# Replacements in a minibinder against a Fis family regulator

The starting design is a 78-residue minibinder directed at a Fis family transcriptional regulator from Neptuniibacter, possibly a single domain of that protein.

Starting design: QEEKKFETIDDAYDFIREFLKQYSEESLEEFENNLILSFDPKGKLPGYKVYNIFLSVKKKDSDEIKYITFGILVPKDQ

Target: MNKSDKKLEKALRESLTEVCDIALESVAGFQWITHRVDFKRFPDSLRIVAVFATDDDISHAKSHREDLYLQSLITDKLTSAGIKLKKPEKQIFLDSEQACDLQCEGDWNRKLLRY

Predicted complex (target, then binder):
């Protein structure tokens, strides 16, 4: 990582940590957040995965528009840090611990390869 | 998976880079592009943030991919 990549990595990490803190209190079933990035294709390569406890929690969030709230929260925090997503609806994903347990034996390394 | 304490996140990244020297160049490039952000308010050690870093590694003479997860504990002001 070069100097500009390190600044970008720090801004990204700190922004998503803030999102995580807020979502833990405001979005039922939310557990944690993760991302993948290729800094040579930034910001279009950025993939953000918000992880819920169960698929039912994801369905509940969608029926209450908390998925849209979470998408806006992520986009706004990143924009405030100087990171502007061109297509947030195609760069932000929802997943669950339940799905990872059923599909990948709880191995998030395997689950995250799909993003 | 063992959680390991560091004074800063950069120290954790340096540790992982040193660890990856035993693996292919592609393994280091994958690490540079994969960052896991989590905050566990129920953290097992008060005063620390918990991050997980997910690695895909290949030995220099093999096409076999291995998956490793590092749990990283840093003081909350990092």
């Amino acid at each position: 990582m070069n100097k500009s990549d390190k600044k970008l990595e720090k801004a990204l990490r700190e922004s998503l940590t803030e999102v995580c803190d807020i979502a833990l209190e405001s979005v039922a079933g939310f557990q944690w957040i993760t991302h993948r990035v290729d800094f040579k294709r930034f910001p279009d390569s950025l993939r953000i995965v918000a992880v819920f406890a169960t698929d039912d929690d994801i369905s509940h969030a969608k029926s209450h528009r908390e998925d849209l709230y979470l998408q806006s929260l992520i986009t706004d925090k990143l924009t405030s840090a100087g990171i502007k997503l061109k297509k947030p609806e195609k760069q932000i994903f929802l997943d669950s611990e339940q799905a990872c347990d059923l599909q990948c034996e709880g191995d998030w390394n395997r689950k995250l390869l799909r993003y | 998976q063992e959680e390991k304490k560091f004074e800063t996140i950069d120290d954790a990244y340096d540790f992982i880079r040193e660890f990856l020297k035993q693996y292919s160049e592609e393994s280091l490039e994958e690490f540079e592009n994969n960052l896991i952000l989590s905050f566990d308010p129920k953290g097992k050690l008060p005063g620390y943030k918990v991050y997980n870093i997910f690695l895909s590694v290949k030995k220099k003479d093999s096409d076999e991919i291995k998956y490793i997860t590092f749990g990283i504990l840093v003081p909350k002001d990092q």

The binder's first strand, including Leu37, Ser38 and Phe39, lies across the target's Trp32 and His35 and the helix bearing Arg13, Thr17 and Cys20. Its first helix meets target Glu9 and Arg13, while its second and third strands reach the helix around target Asn109. Every structure here is computed, and every statement about binding is inferred from those models without any measurement.

## Phe39Val/Tyr67Leu

What happens when aliphatic side chains replace aromatic ones in the binder's first and third strands?

The candidate is predicted to bind better and becomes the incumbent. Phe39 rests on target Thr17 and Cys20; valine keeps Thr17 and forms a backbone hydrogen bond with target Ile33, perhaps because its branched shape suits strand pairing. Leu67 retains tyrosine's contacts with target Asn109 and Leu113 and adds Arg110. Either replacement could be responsible.

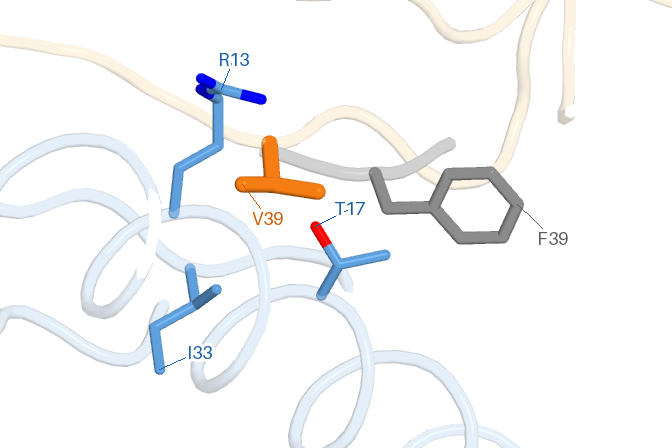
Phe39Val near target Arg13, Thr17 and Ile33, with the old binder laid onto the new pose, the old side chain gray, the new one orange and target residues blue. In every panel, a dashed line is a polar contact in that particular model; a bond that most other predictions lack is treated as absent in the text.

## Leu35Lys

How does lysine fare at position 35 of the binder's first strand?

It is predicted to be neutral, so the incumbent stays. The side chain trades target Glu9 for Met1, keeping its contact with target Phe39 and the backbone bond to Val37. Lysine's long hydrocarbon stem probably stands in for leucine.

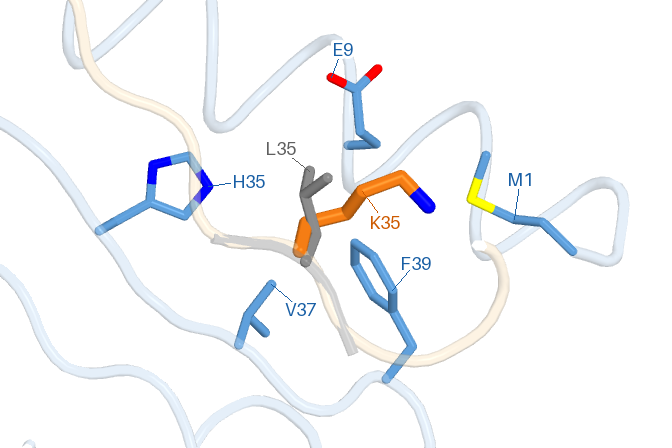
Leu35Lys among target Met1, Glu9, His35, Val37 and Phe39.

## Glu32Pro/Leu67Ile

What follows from proline in the binder's second helix and isoleucine in its third strand?

Binding is predicted to be far worse. Pro32 touches target Met1 and Glu9 but lacks glutamate's hydrogen bond to the Met1 backbone. Ile67 keeps only target Asn109, losing Arg110 and Leu113. The binder shifts, and its Asn33 loses a backbone bond to target Phe39.

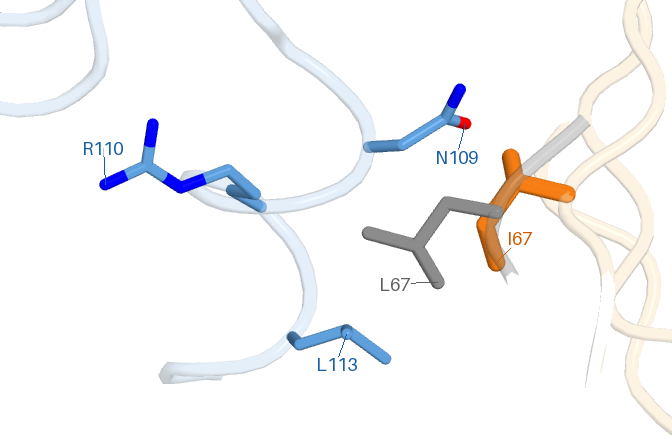
Leu67Ile beside target Asn109, Arg110 and Leu113.

## Phe54His/Leu67Ser

Can binder positions 54 and 67, on neighboring strands, take polar side chains?

The pair is predicted to destabilize the complex severely, and no reliable placement emerges. In the incumbent, these residues cover target Trp108, Asn109, Arg110, Leu112 and Leu113. Histidine and serine would plausibly leave this partly hydrophobic patch poorly buried.

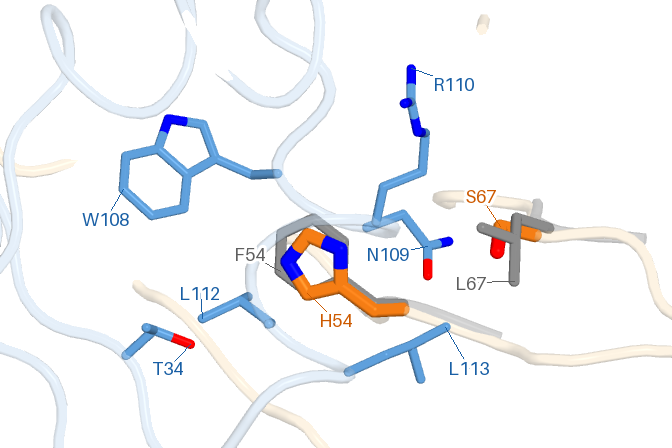
Phe54His/Leu67Ser laid onto the earlier design's pose, near target Trp108, Asn109, Leu112 and Leu113.

## Glu32Ala/Leu55Phe

What about shrinking binder residue 32 while enlarging residue 55 in the second strand?

This candidate is predicted to bind much worse. Ala32 touches target Phe39 but gives up the hydrogen bond to Met1. Phe55 loses the backbone bond that leucine makes to target Asn109 and finds no lasting contact. New salt bridges from binder Asp10 to target Lys10 and Arg13 apparently cannot compensate.

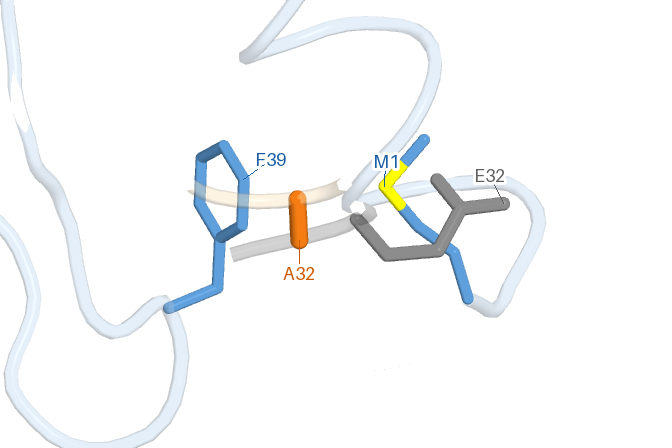
Glu32Ala near target Met1 and Phe39, with the old binder laid onto the new pose.

## Ser38Glu

How does glutamate do at position 38 of the binder's first strand?

It is predicted to be strongly deleterious. Serine sits against target Trp32 and Thr34. Glutamate keeps only Trp32 and brings its negative charge near target Glu97, so repulsion and extra bulk are both likely costs.

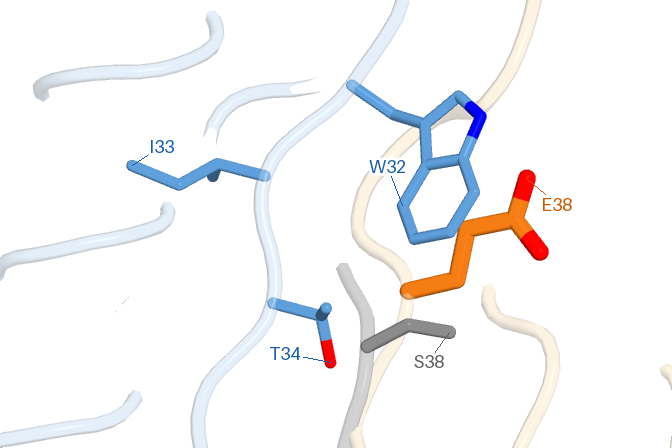
Ser38Glu beside target Trp32, Ile33 and Thr34.

## Leu35Glu/Ile68Tyr

What comes of an acid in the binder's first strand and a tyrosine in its third?

The candidate is predicted to bind far worse, with no dependable pose. Leu35 lies against target Glu9, which might repel glutamate, although it tolerates lysine. Ile68 bonds to target Asn109 through its backbone, and a large ring could disturb that arrangement. Both explanations are tentative.

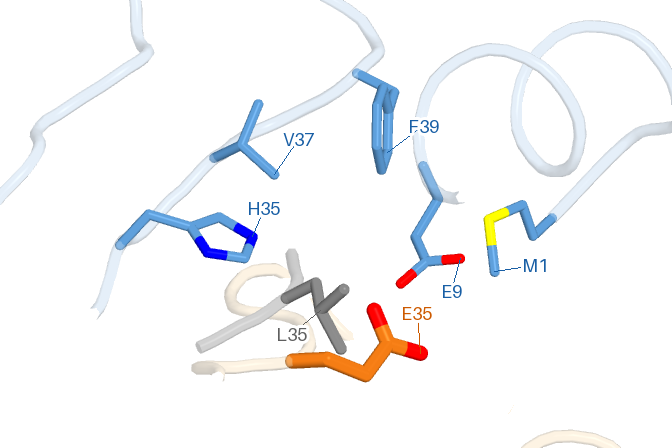
Leu35Glu among target Met1, Glu9, His35, Val37 and Phe39.

## Ser38Pro

Does proline suit binder position 38?

It is predicted to destabilize the complex greatly. Proline only grazes target Trp32 and loses Thr34, and the binder moves, giving up hydrogen bonds to target Met1 and Phe39. With a constrained backbone and no amide hydrogen, proline probably distorts the strand that pairs with the target.

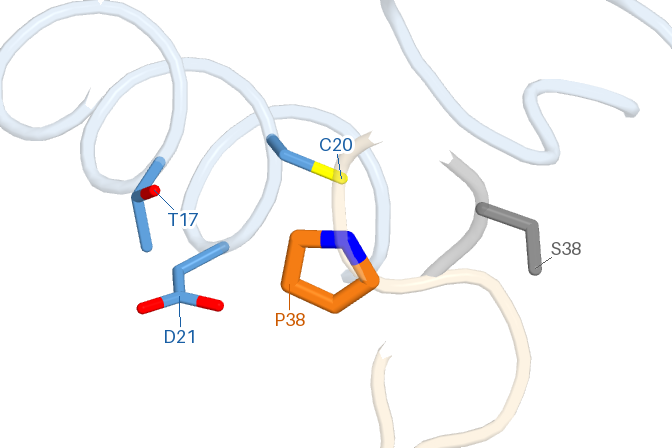
Ser38Pro with target Thr17, Cys20 and Asp21, the old binder laid onto the new pose.

## Val74Leu

What does a slightly longer side chain do at position 74 of the binder's third strand?

This candidate is predicted to bind far better and takes over as the incumbent. Neither valine nor leucine keeps any contact with the target, so direct contacts do not explain the gain. Elsewhere, binder Val39 reaches target Leu16 and binder Tyr51 hydrogen-bonds to target Thr17, while binder Leu35 leaves target Glu9. Altered packing within the binder may seat it more favorably.

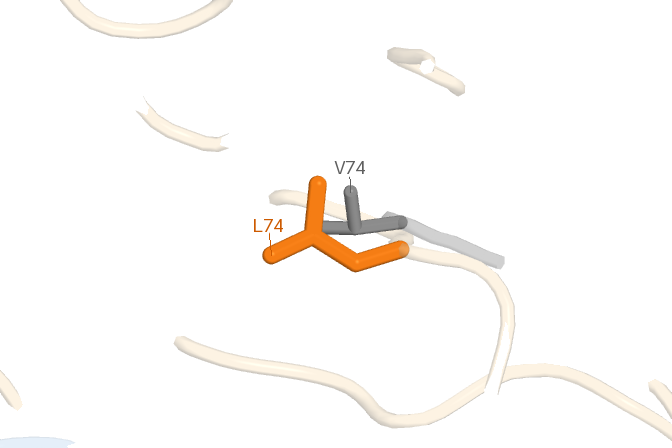
Val74Leu, with no target residue close enough to be drawn.

## Leu37Glu/Ser38Ala

How do adjacent replacements in the binder's first strand turn out?

They are predicted to be deleterious. Glu37 preserves leucine's packing on target Arg13 and His35 and its backbone bonds, but approaches the like-charged target Glu9. Ala38 retains serine's contacts with target Trp32 and Thr34. The charge is the likelier culprit, though neither replacement is tested alone.

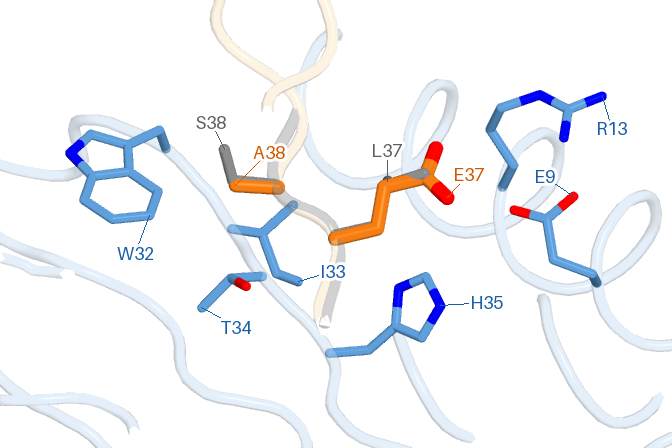
Leu37Glu/Ser38Ala near target Glu9, Arg13, Trp32, Thr34 and His35.

## Glu32Thr/Asn34Trp

What if the binder carries threonine in its second helix and tryptophan in the strand that follows?

The candidate is predicted to bind worse. Trp34 adds target Arg36 to asparagine's contact with Asp38. The shorter Thr32, however, merely brushes target Met1 and Phe39, and its missing hydrogen bond to Met1 may outweigh the added packing.

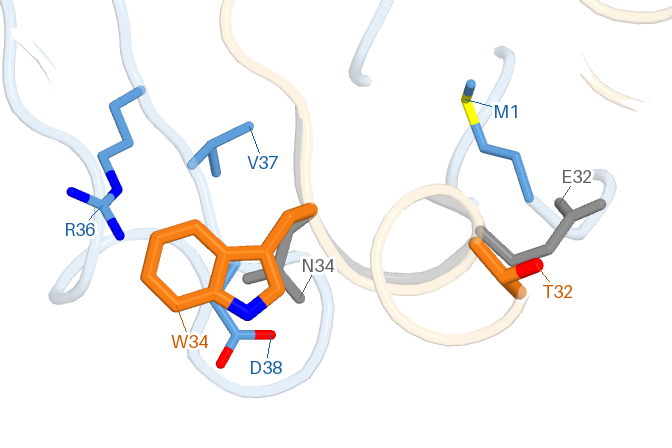
Glu32Thr/Asn34Trp near target Met1, Arg36, Val37 and Asp38.

## Asn34Phe/Tyr51Lys

How does the binder fare with a ring added to its first strand and one removed from its second?

Binding is predicted to be much worse, and the binder cannot be placed with confidence. In the incumbent, Tyr51 lies against target Arg13 and hydrogen-bonds to Thr17; lysine would bring a positive charge near that arginine. Phe34 would put a nonpolar ring beside target Asp38. Either could contribute.

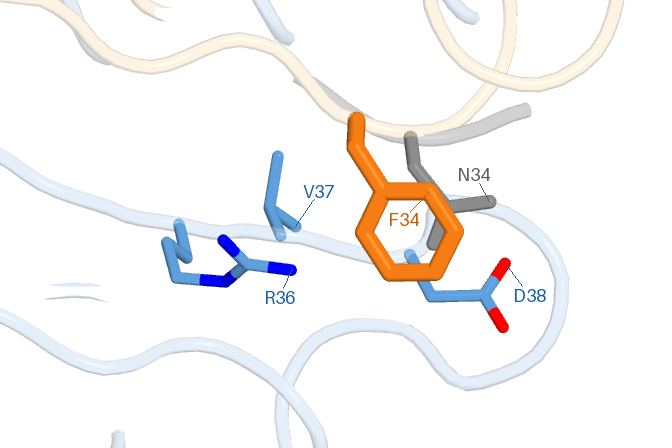
Asn34Phe beside target Arg36, Val37 and Asp38.

## Glu32Leu/Leu37Phe

What results from making binder residue 32 hydrophobic and residue 37 aromatic?

The pair is predicted to be highly deleterious. Leu32 spreads over target Met1, Asp5, Glu9 and Phe39 but loses the bond to Met1. Phe37 still touches target Arg13 and His35, yet its backbone no longer pairs with His35, and binder Asn33 loses its backbone pairing with target Phe39. Broader packing seems a poor exchange for these bonds.

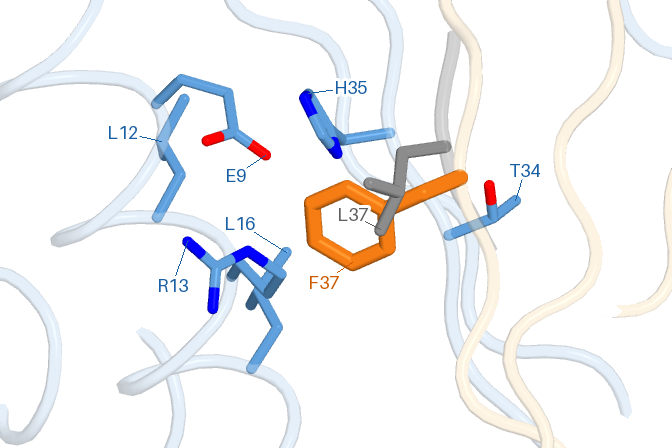
Leu37Phe among target Glu9, Leu12, Arg13, Leu16, Thr34 and His35.

## Tyr13Lys/Leu67Val

What do lysine in the binder's first helix and valine in its third strand bring?

Together they are predicted to destabilize the complex sharply. Tyr13 touches target Met1 and hydrogen-bonds to Glu9, whereas lysine makes no stable contact despite the opposite charge on offer. Val67, like isoleucine earlier, keeps only target Asn109, and binder Ile68 loses its backbone bond to that residue.

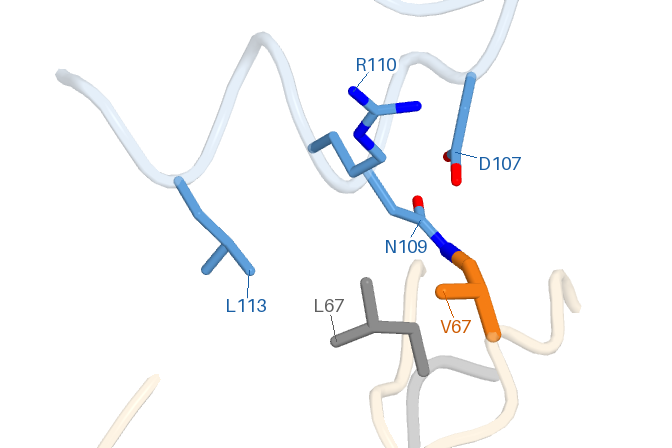
Leu67Val near target Asp107, Asn109, Arg110 and Leu113.

## Asn34Glu

How is a negative charge received at position 34 of the binder's first strand?

It is predicted to be neutral, and the incumbent remains. Glutamate forms a salt bridge with target Arg36 while still touching target Asp38, as asparagine does. Attraction to one and repulsion from the other may cancel.

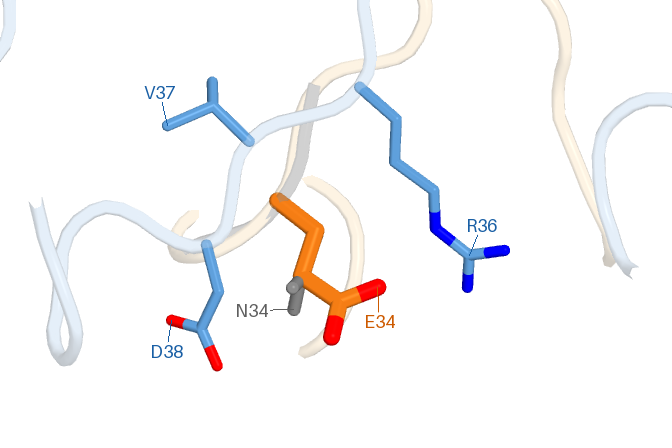
Asn34Glu beside target Arg36, Val37 and Asp38.

## Pro41Phe

What does an aromatic ring do in the loop after the binder's first strand?

The candidate is predicted to bind far worse. Pro41 nestles against target Cys20, Leu24 and Trp32. Phenylalanine leaves this hydrophobic patch for target Thr17 and Asp21, suggesting that it is too large for the spot.

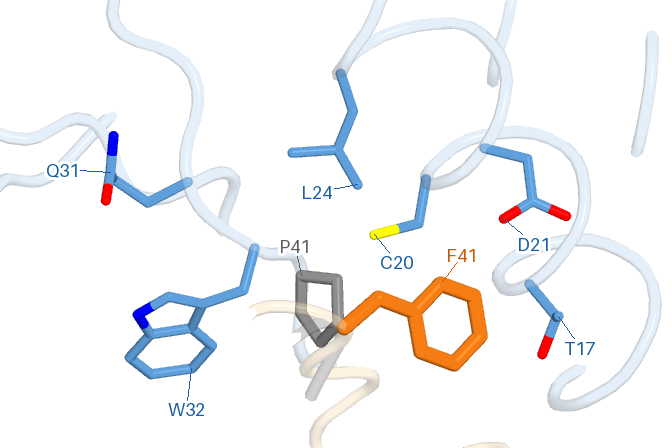
Pro41Phe near target Thr17, Cys20, Asp21, Leu24 and Trp32.

## Ile9Phe

How does phenylalanine compare with isoleucine in the binder's first helix?

The replacement is predicted to be neutral and is not kept. The ring retains target Arg13 and adds Met1 and Glu9, but binder Tyr13 loses its packing and hydrogen bond with target Glu9. The gain and loss appear to balance.

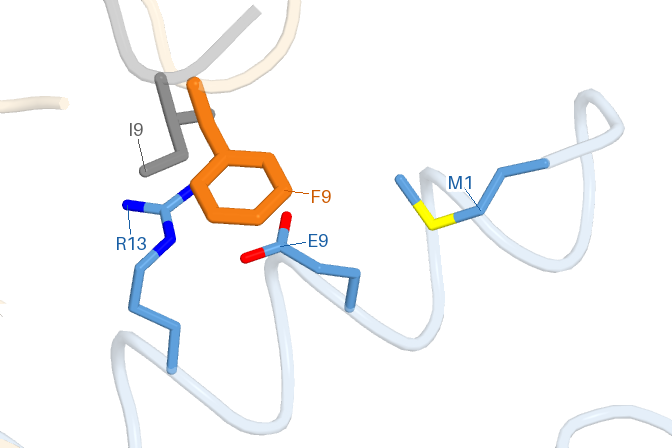
Ile9Phe beside target Met1, Glu9 and Arg13.

## Pro41Ser

What about a small polar residue at binder loop position 41?

Serine is predicted to be deleterious. It hydrogen-bonds to the backbone of target Gln31 but abandons Cys20, Leu24 and Trp32. Together with the phenylalanine result, this suggests that proline's compact nonpolar ring, and perhaps its rigidity, suits the patch.

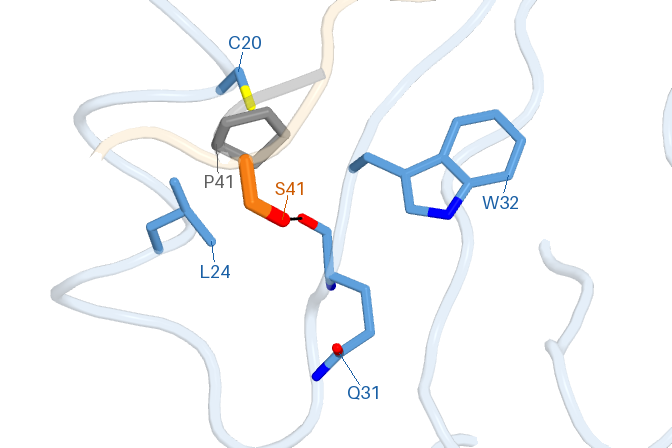
Pro41Ser near target Cys20, Leu24, Gln31 and Trp32.

## What this target wants from a binder

The best design carries Phe39Val/Tyr67Leu/Val74Leu. It is predicted to bind far better than the starting design, with a confidently modelled interface.

Final design: QEEKKFETIDDAYDFIREFLKQYSEESLEEFENNLILSVDPKGKLPGYKVYNIFLSVKKKDSDEIKLITFGILLPKDQ

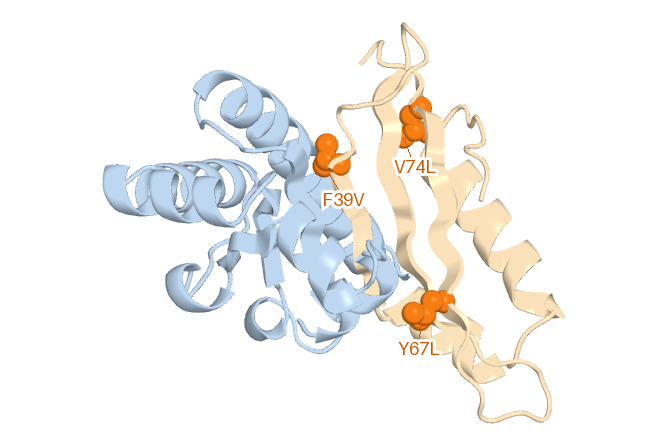
The final complex, with the target pale blue, the binder pale orange and side chains that differ from the start as orange spheres.

The predictions favor a binder that pairs with the target's strand, through backbone bonds from binder residues 35, 37 and 39 to target Val37, His35 and Ile33. Along this stretch they favor leucine at 37, a small residue such as serine at 38, valine at 39 against target Leu16, Thr17 and Cys20, and proline at 41. Binder position 34 tolerates glutamate, 35 lysine and 9 phenylalanine.

Around that strand, the models favor binder Tyr13 and Tyr51 bonding to target Glu9 and Thr17, Glu32 bonding to the target's Met1 backbone, and Phe54 and Leu67 covering the helix around target Asn109. These preferences rest on paired replacements, as do those at 37 and 39, so they are less certain. Leucine is favored at binder position 74 even without target contact.

The predictions argue against glutamate or proline at binder position 38, phenylalanine or serine at 41, and, more tentatively, an acid at 35 or 37 near target Glu9, or added packing that costs existing hydrogen bonds.